Client: The target is a DUF2059 domain-containing protein from an unclassified Alteromonas.

Target sequence: MKYIVFLLTFISNIVLANTQIYELLEANGAKAHFAQSQEKMAAITIALDPKLAAHEKTVKEWASTYFAWEQIRESLVPIYESKFTADEIEELIEFYRTGSDPSFYETQTGKKLKNLQPLINQEFIAAGHRYMITVSPHLEEMINTKKDL

Starting minibinder: PKTPKERKEAIKEASKIHDKVLKEVIELVKEKEGEDPETLKKIRREALISLFLLLVFLPIEIIN

Predicted complex (target, then binder):
Amino acid sequence: MKYIVFLLTFISNIVLANTQIYELLEANGAKAHFAQSQEKMAAITIALDPKLAAHEKTVKEWASTYFAWEQIRESLVPIYESKFTADEIEELIEFYRTGSDPSFYETQTGKKLKNLQPLINQEFIAAGHRYMITVSPHLEEMINTKKDL
Amino acid sequence: PKTPKERKEAIKEASKIHDKVLKEVIELVKEKEGEDPETLKKIRREALISLFLLLVFLPIEIIN
Repeated sequence: MKYIVFLLTFISNIVLANTQIYELLEANGAKAHFAQSQEKMAAITIALDPKLAAHEKTVKEWASTYFAWEQIRESLVPIYESKFTADEIEELIEFYRTGSDPSFYETQTGKKLKNLQPLINQEFIAAGHRYMITVSPHLEEMINTKKDL
Repeated sequence: PKTPKERKEAIKEASKIHDKVLKEVIELVKEKEGEDPETLKKIRREALISLFLLLVFLPIEIIN
């Protein structure tokens, strides 16, 4: 009983920390940009390989499963968590939400953001590449599983 | 850096550019349909990854 309550408290603190970075990803436009693009993944996959049209339902299931924001944002959390403290993340959220006042770049956190932004951009690309390598084989697996049923 | 309103407009403008690039990449892959099956499979996979990265993981400063 006591250890279960302690574990639940510990898990809740981890979820709250991730919630902060999710909030940052909403404030800086990453979520909105992803949402605008996400709907196209099934159509693109079929357009690149027309034989997959025969498996359209499975391609759509794969796309809805692996290209949900709740999945993708997990790949982005370490990028910010490794570089900024919780207090700095709060400053970033405020900066993006309130109109991105250029005077922010004169602050310690603002200078840090400006200096790290090229690396952050590279790590976004690398995270997306690893994600695609990880999830692409699942489409073939899902098609073959349907064949076995 | 962009205000929230300017960011929304930048995302919409990026979508127009993305649609044009999508069509161009799809046509390039279509031109490769004469390749052997293993080469064509690699081309399709590389194109899908590239389009995913374009659509989803552009640098934040473009939309910030």

Consultant: All structures and binding outcomes here are computed predictions, not measurements.

Client: What do the binder substitutions Leu48→Asn and Ile63→His do in the first trial?

Consultant: Predicted affinity rises, and both carry forward. Binder Asn48 gives up leucine's contact with target Met132 but hydrogen-bonds to target Thr45, whose hydroxyl suits an amide. Binder residue 63 moves from target Gly29 and His33 to Gln117. Either substitution could account for the gain.

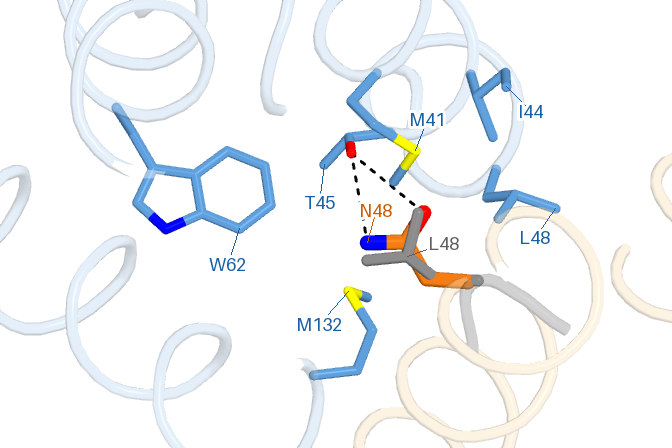
Leu48→Asn near target Thr45 and Met132, with the old side chain gray, the new one orange and target residues blue. The close-ups each come from a single predicted structure, whose polar contacts are dashed; some don't hold up in repeat predictions, and the text doesn't count them.

Client: And adding Lys2→Arg with Phe52→Met?

Consultant: Predicted affinity falls sharply, so neither stays. Binder Phe52 lies against a largely nonpolar target patch including Met41, Phe67, Gly128 and Met132. Methionine loses Phe67 and Gly128, suggesting that a flexible chain fills this space less well than a ring. Binder Arg2 also loses a backbone hydrogen bond to target Ser100.

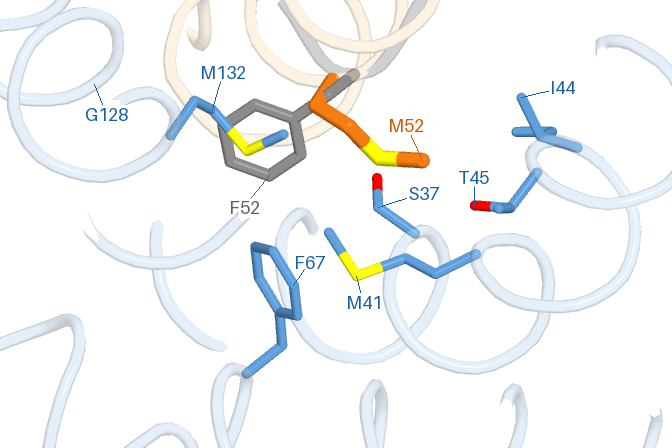
Phe52→Met among target Met41, Phe67, Gly128 and Met132.

Client: What about Phe57→Lys with Pro59→Leu?

Consultant: This is expected to be a much stronger binder and becomes the best design so far. Where proline meets only target His33, leucine also reaches Ala30, Phe34 and Phe124. Binder Lys57 keeps just target Ile125 from phenylalanine's partners. Leucine plausibly adds nonpolar burial and steadies the helix, though its share cannot be separated from lysine's.

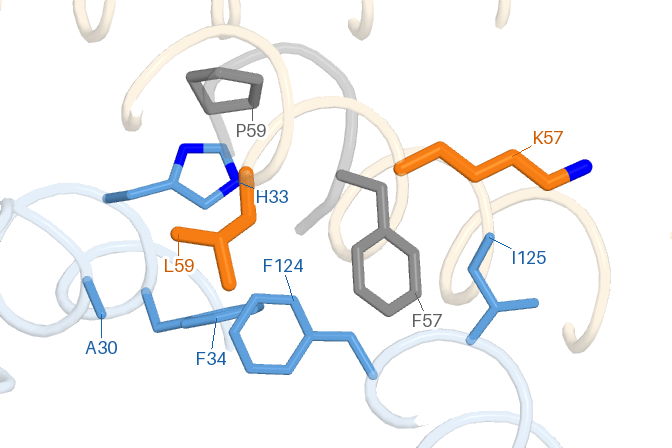
Pro59→Leu and Phe57→Lys near target His33, Phe34, Phe124 and Ile125, with the old binder laid onto the new pose.

Client: From there, Thr3→Ser and Asn48→Leu?

Consultant: Predicted affinity is about the same, and neither is kept. Binder Ser3 only grazes target Gly99, which threonine rests against. Binder Leu48 exchanges the hydrogen bond to target Thr45 for contacts with Met41, Ile44 and Met132, apparently an even trade.

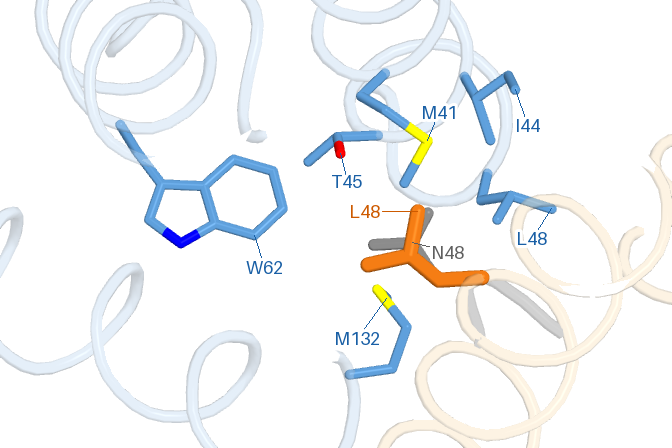
Asn48→Leu beside target Met41, Ile44, Thr45 and Met132.

Client: How do Ile49→Leu and Phe52→Arg fare?

Consultant: They are predicted to destabilize the complex severely and are dropped. Both original residues touch target Met132, but the variant cannot be placed reliably, so its contacts are unknown. Putting a charge into phenylalanine's nonpolar site is a likely cause.

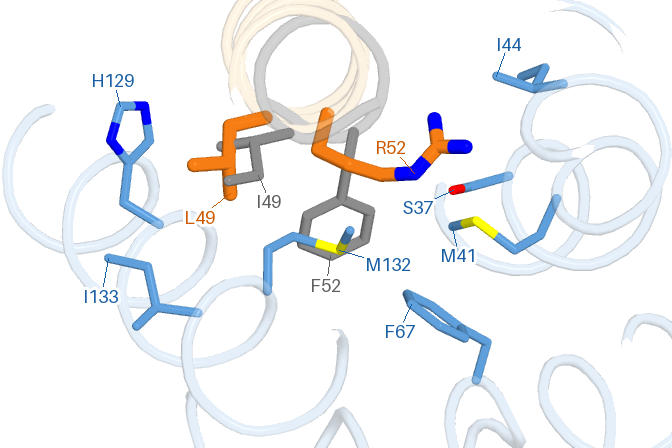
Phe52→Arg and Ile49→Leu with target Met41, Phe67 and Met132.

Client: What happens with Lys2→Met and Val29→Ala?

Consultant: Predicted affinity is far lower, so both are discarded. Binder residue 2 keeps its backbone bond to target Ser100, and residue 29 only brushes target Leu48 before and after. Some packing is lost elsewhere, but the contacts do not explain so large a fall.

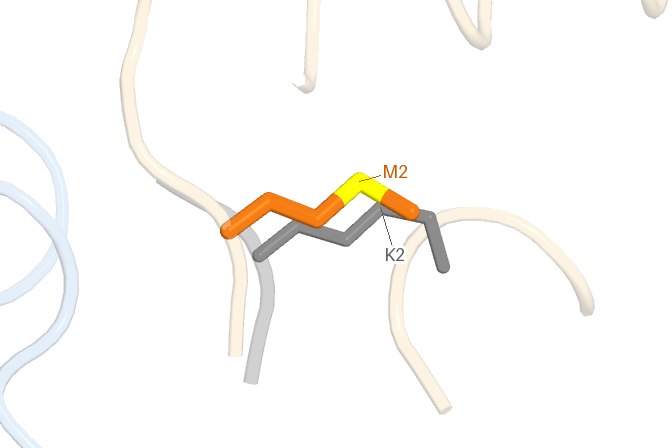
Lys2→Met, with no target residue close enough to draw.

Client: Suppose Asn48→Leu comes with Val56→Phe?

Consultant: Predicted affinity holds level, and the best design so far stands. Leucine again trades a hydrogen bond for nonpolar contacts. Binder Phe56 keeps target Phe34 and Phe124 and swaps Ile125 for Leu76 and Gly128, so the larger ring seems to fit without evident benefit.

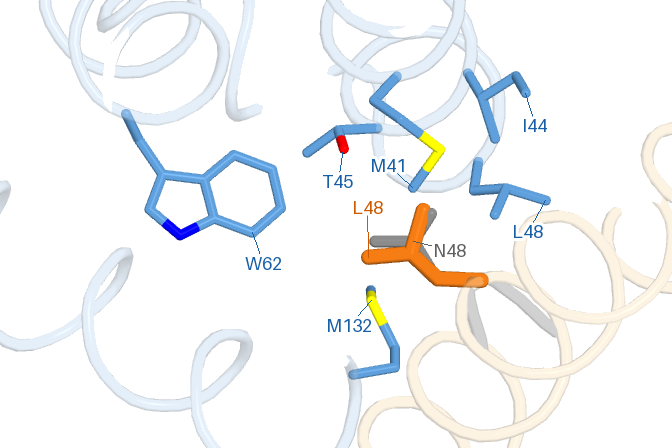
Asn48→Leu near target Met41, Thr45 and Met132.

Client: And Thr3→Ser with Ser15→Asp?

Consultant: There is little change in predicted affinity, and neither stays. Binder Asp15 replaces serine's hydrogen bonds to target Gln36 and Lys40 with a salt bridge to Lys40. Binder Asp19 loses its own bridge to that lysine, so one charge pair may simply replace another.

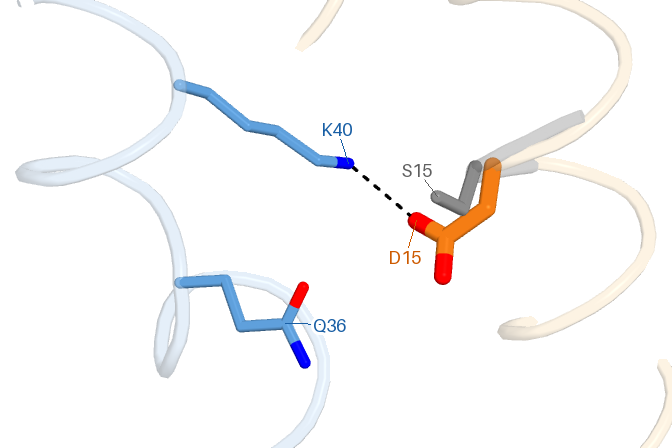
Ser15→Asp beside target Gln36 and Lys40.

Client: What of Ala14→Lys and Val56→Ile?

Consultant: The variant is expected to bind about equally well and is set aside. Binder residue 14 hardly reaches target His33 in either form. Isoleucine meets target Phe34, Phe124 and Ile125 just as valine does, consistent with their similar branched, nonpolar shapes.

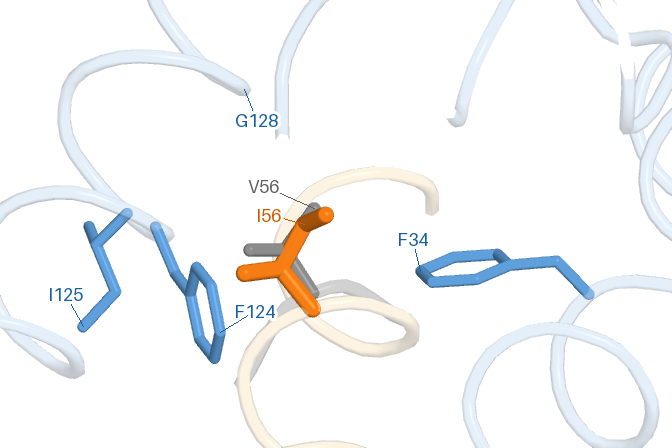
Val56→Ile among target Phe34, Phe124 and Ile125.

Client: How about Lys2→His with Asp19→Glu?

Consultant: Predicted affinity scarcely moves, so neither is adopted. Binder His2 retains the backbone bond to target Ser100. Binder Glu19 loses aspartate's salt bridge to target Lys40, which suggests that this bridge is dispensable.

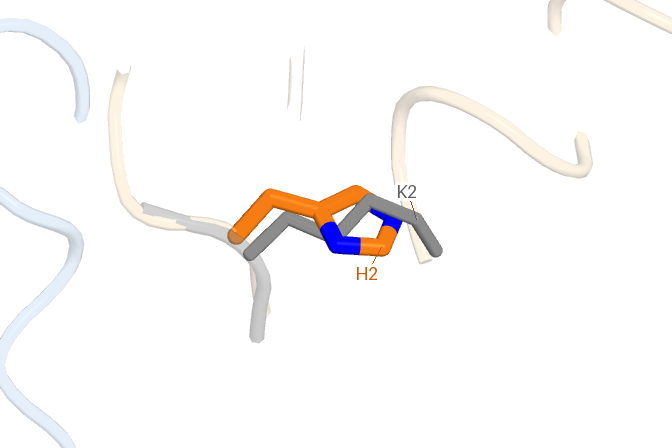
Lys2→His, with no target residue near enough to show.

Client: And Asp19→Glu with Asn48→Phe?

Consultant: This is expected to be a weaker binder and is dropped. Binder Phe48 reaches target Trp62 and Phe67, among others, but loses the bond to Thr45, while binder Leu51 parts from target Leu48. Since Asp19→Glu is tolerated in the previous trial, the bulky ring is the likelier cause, perhaps by displacing its neighbors.

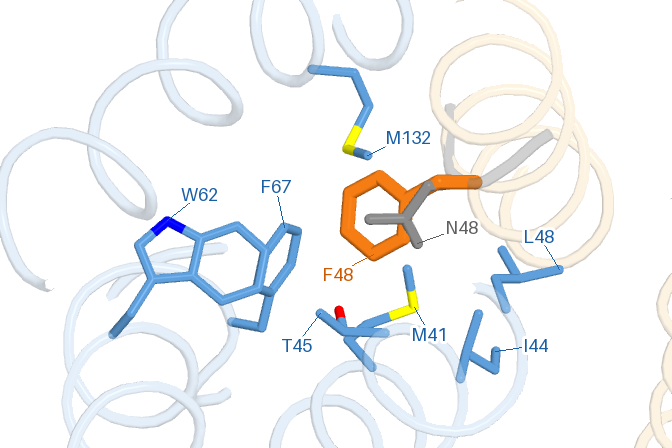
Asn48→Phe among target Thr45, Trp62 and Phe67.

Client: What do Ala14→Asn and Leu55→Lys give?

Consultant: Predicted affinity is essentially unchanged, and neither carries forward. Both make more contact with target His33, and the lysine adds a hydrogen bond to its backbone. That lysine also sits near target Lys40, where repulsion may cancel any gain.

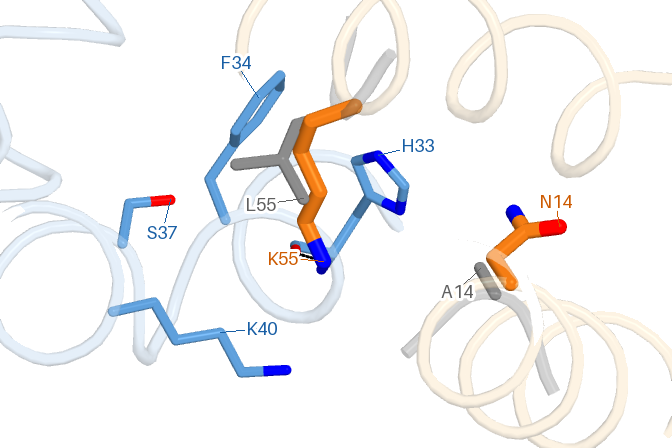
Leu55→Lys and Ala14→Asn near target His33, Phe34 and Lys40.

Client: What about Val29→Trp and Lys57→Trp?

Consultant: Predicted affinity falls, so both are left out. Binder Trp29 presses on target Leu48 and hydrogen-bonds to its backbone, where valine barely reaches. Binder Trp57 touches only target Ile125, as lysine does. Binder Asn48 and Leu51 lose contact with target Leu48, so the added bulk may disturb existing packing.

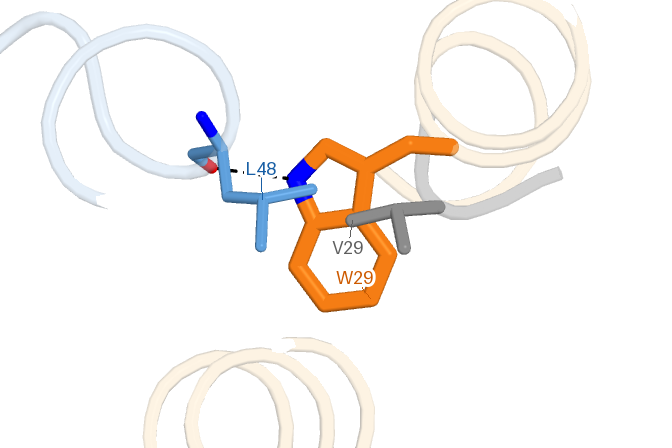
Val29→Trp beside target Leu48.

Client: And Arg7→Asp with Phe52→Met?

Consultant: The pair is predicted to destabilize the complex greatly and is rejected. Binder Arg7 donates hydrogen bonds to target Ser100 and the backbone of Ala27 and Asn28, whereas the short, acidic aspartate finds no lasting partner. Binder Met52 again loses target Gly128. Either loss could matter.

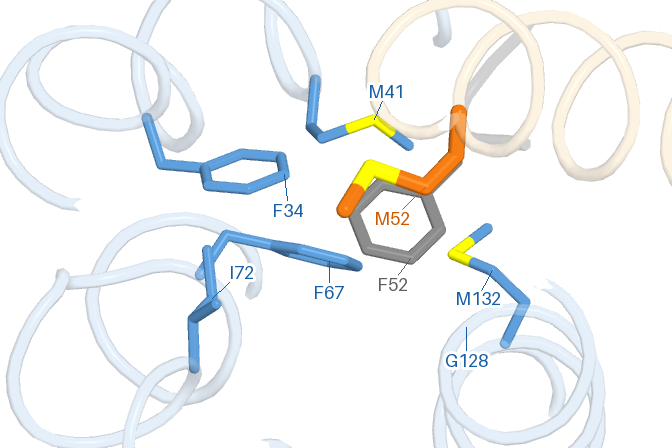
Phe52→Met near target Met41, Phe67, Gly128 and Met132.

Client: What follows from Leu22→Ala and His63→Ile?

Consultant: Predicted affinity is higher, making this the best design so far. Binder Ala22 still touches target Ile44, while binder Ile26 and Val29 settle against target Leu48, perhaps because alanine leaves room. Binder Ile63, the starting residue, keeps histidine's contacts with target Asn28 and Phe124 and adds Tyr96. Those aromatic neighbors may suit a nonpolar side chain, but neither substitution is tested alone.

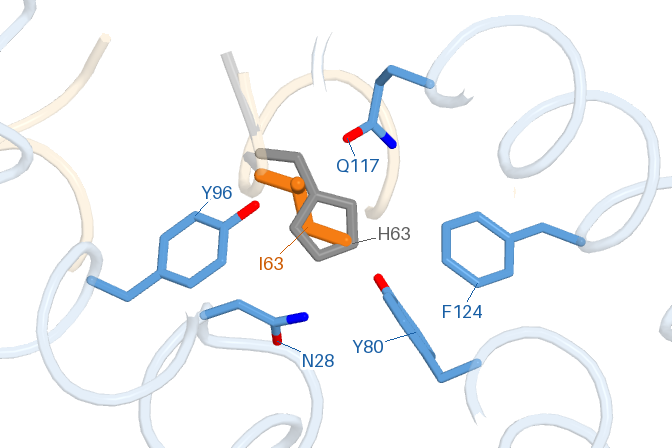
His63→Ile among target Asn28, Tyr96 and Phe124.

Client: On that design, Ser15→Gly and Asn64→Thr?

Consultant: Predicted affinity stays level, and neither is retained. Glycine lacks serine's hydroxyl and loses the hydrogen bonds to target Gln36 and Lys40, while threonine makes fuller contact with target Gln117. The effects may be small or may offset each other.

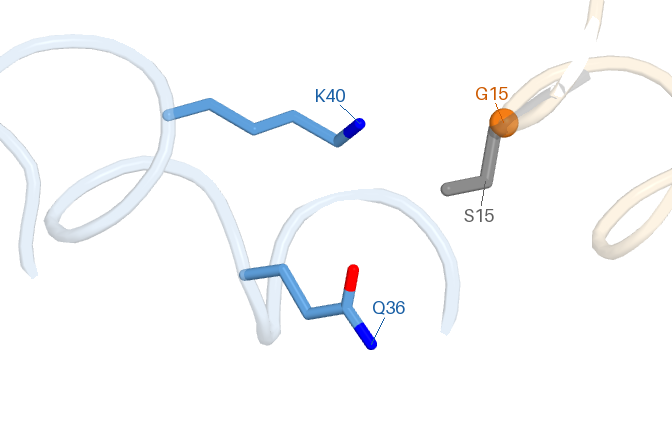
Ser15→Gly beside target Gln36 and Lys40.

Client: How do Pro4→Lys and Ile60→Val compare?

Consultant: They leave predicted affinity much as it is and are not kept. Lysine trades proline's packing against target Arg97 and Gly99 for a hydrogen bond to the Arg97 backbone. The shorter valine keeps target Asn121 but no longer reaches Ile125.

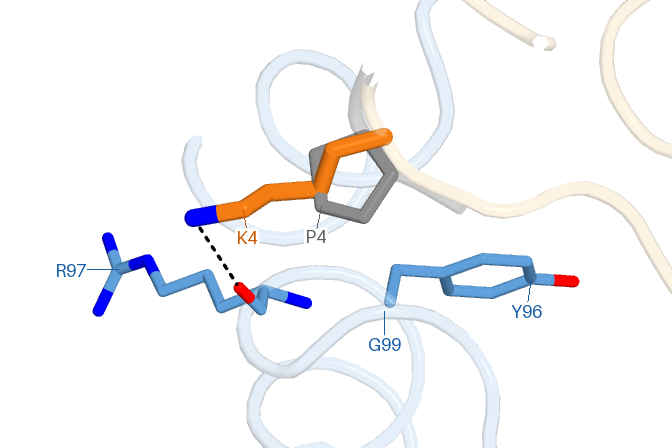
Pro4→Lys near target Arg97 and Gly99.

Client: And Pro4→Tyr with Lys41→His?

Consultant: A comparable binder is expected, so the design stays as it is. Tyrosine loses most of proline's target contact, and histidine gives up lysine's salt bridge to target Glu140. Neither interaction appears essential.

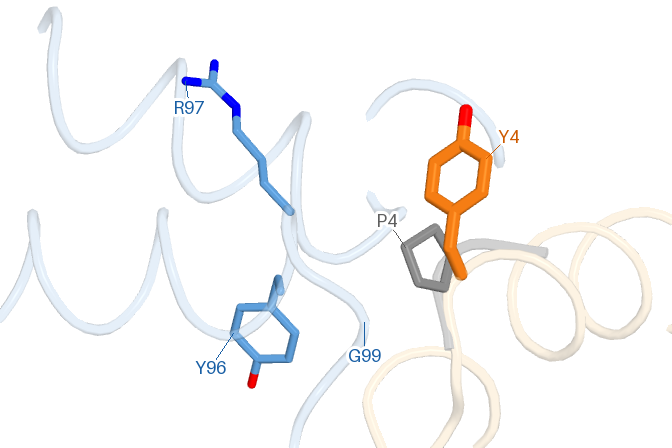
Pro4→Tyr near target Tyr96, Arg97 and Gly99.

Client: Which design is best overall?

Consultant: The one from trial 15: PKTPKERKEAIKEASKIHDKVAKEVIELVKEKEGEDPETLKKIRREANISLFLLLVKLLIEIIN

It differs from the start by Leu22→Ala, Leu48→Asn, Phe57→Lys and Pro59→Leu. Its predicted affinity is far higher, and its interface is modelled with confidence.

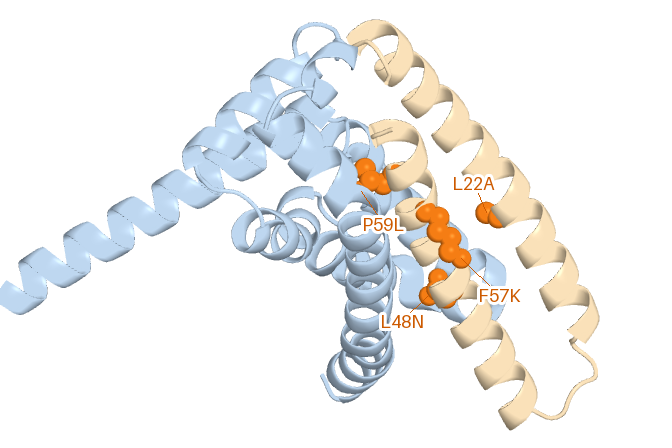
The whole final complex, with the target pale blue, the binder pale orange and side chains that differ from the start as orange spheres.

Client: So what does this target want from a binder?

Consultant: The predictions favor a mostly nonpolar face on the binder's second helix, though paired substitutions make each position's role an inference. That face places aromatic Phe52 against target Met41, Phe67, Gly128 and Met132, and Leu59 against target Ala30, His33, Phe34 and Phe124. Binder Ile63 extends it to target Tyr96, while binder position 56 accepts valine, isoleucine or phenylalanine.

Around this core, the favored binder has asparagine or leucine at 48, alanine at 22, valine at 29, lysine at 57, and Arg7 bonding to the target backbone. Binder positions 3, 4, 14, 15, 19 and 41 look tolerant of the substitutions tried.

The predictions argue against methionine or arginine at binder position 52, aspartate at 7, and large rings at 29, 48 or 57. Alanine at 29 and arginine or methionine at 2 also warrant caution, since each appears only in a variant predicted to be much weaker. Extra bulk and extra contacts do not by themselves raise predicted affinity.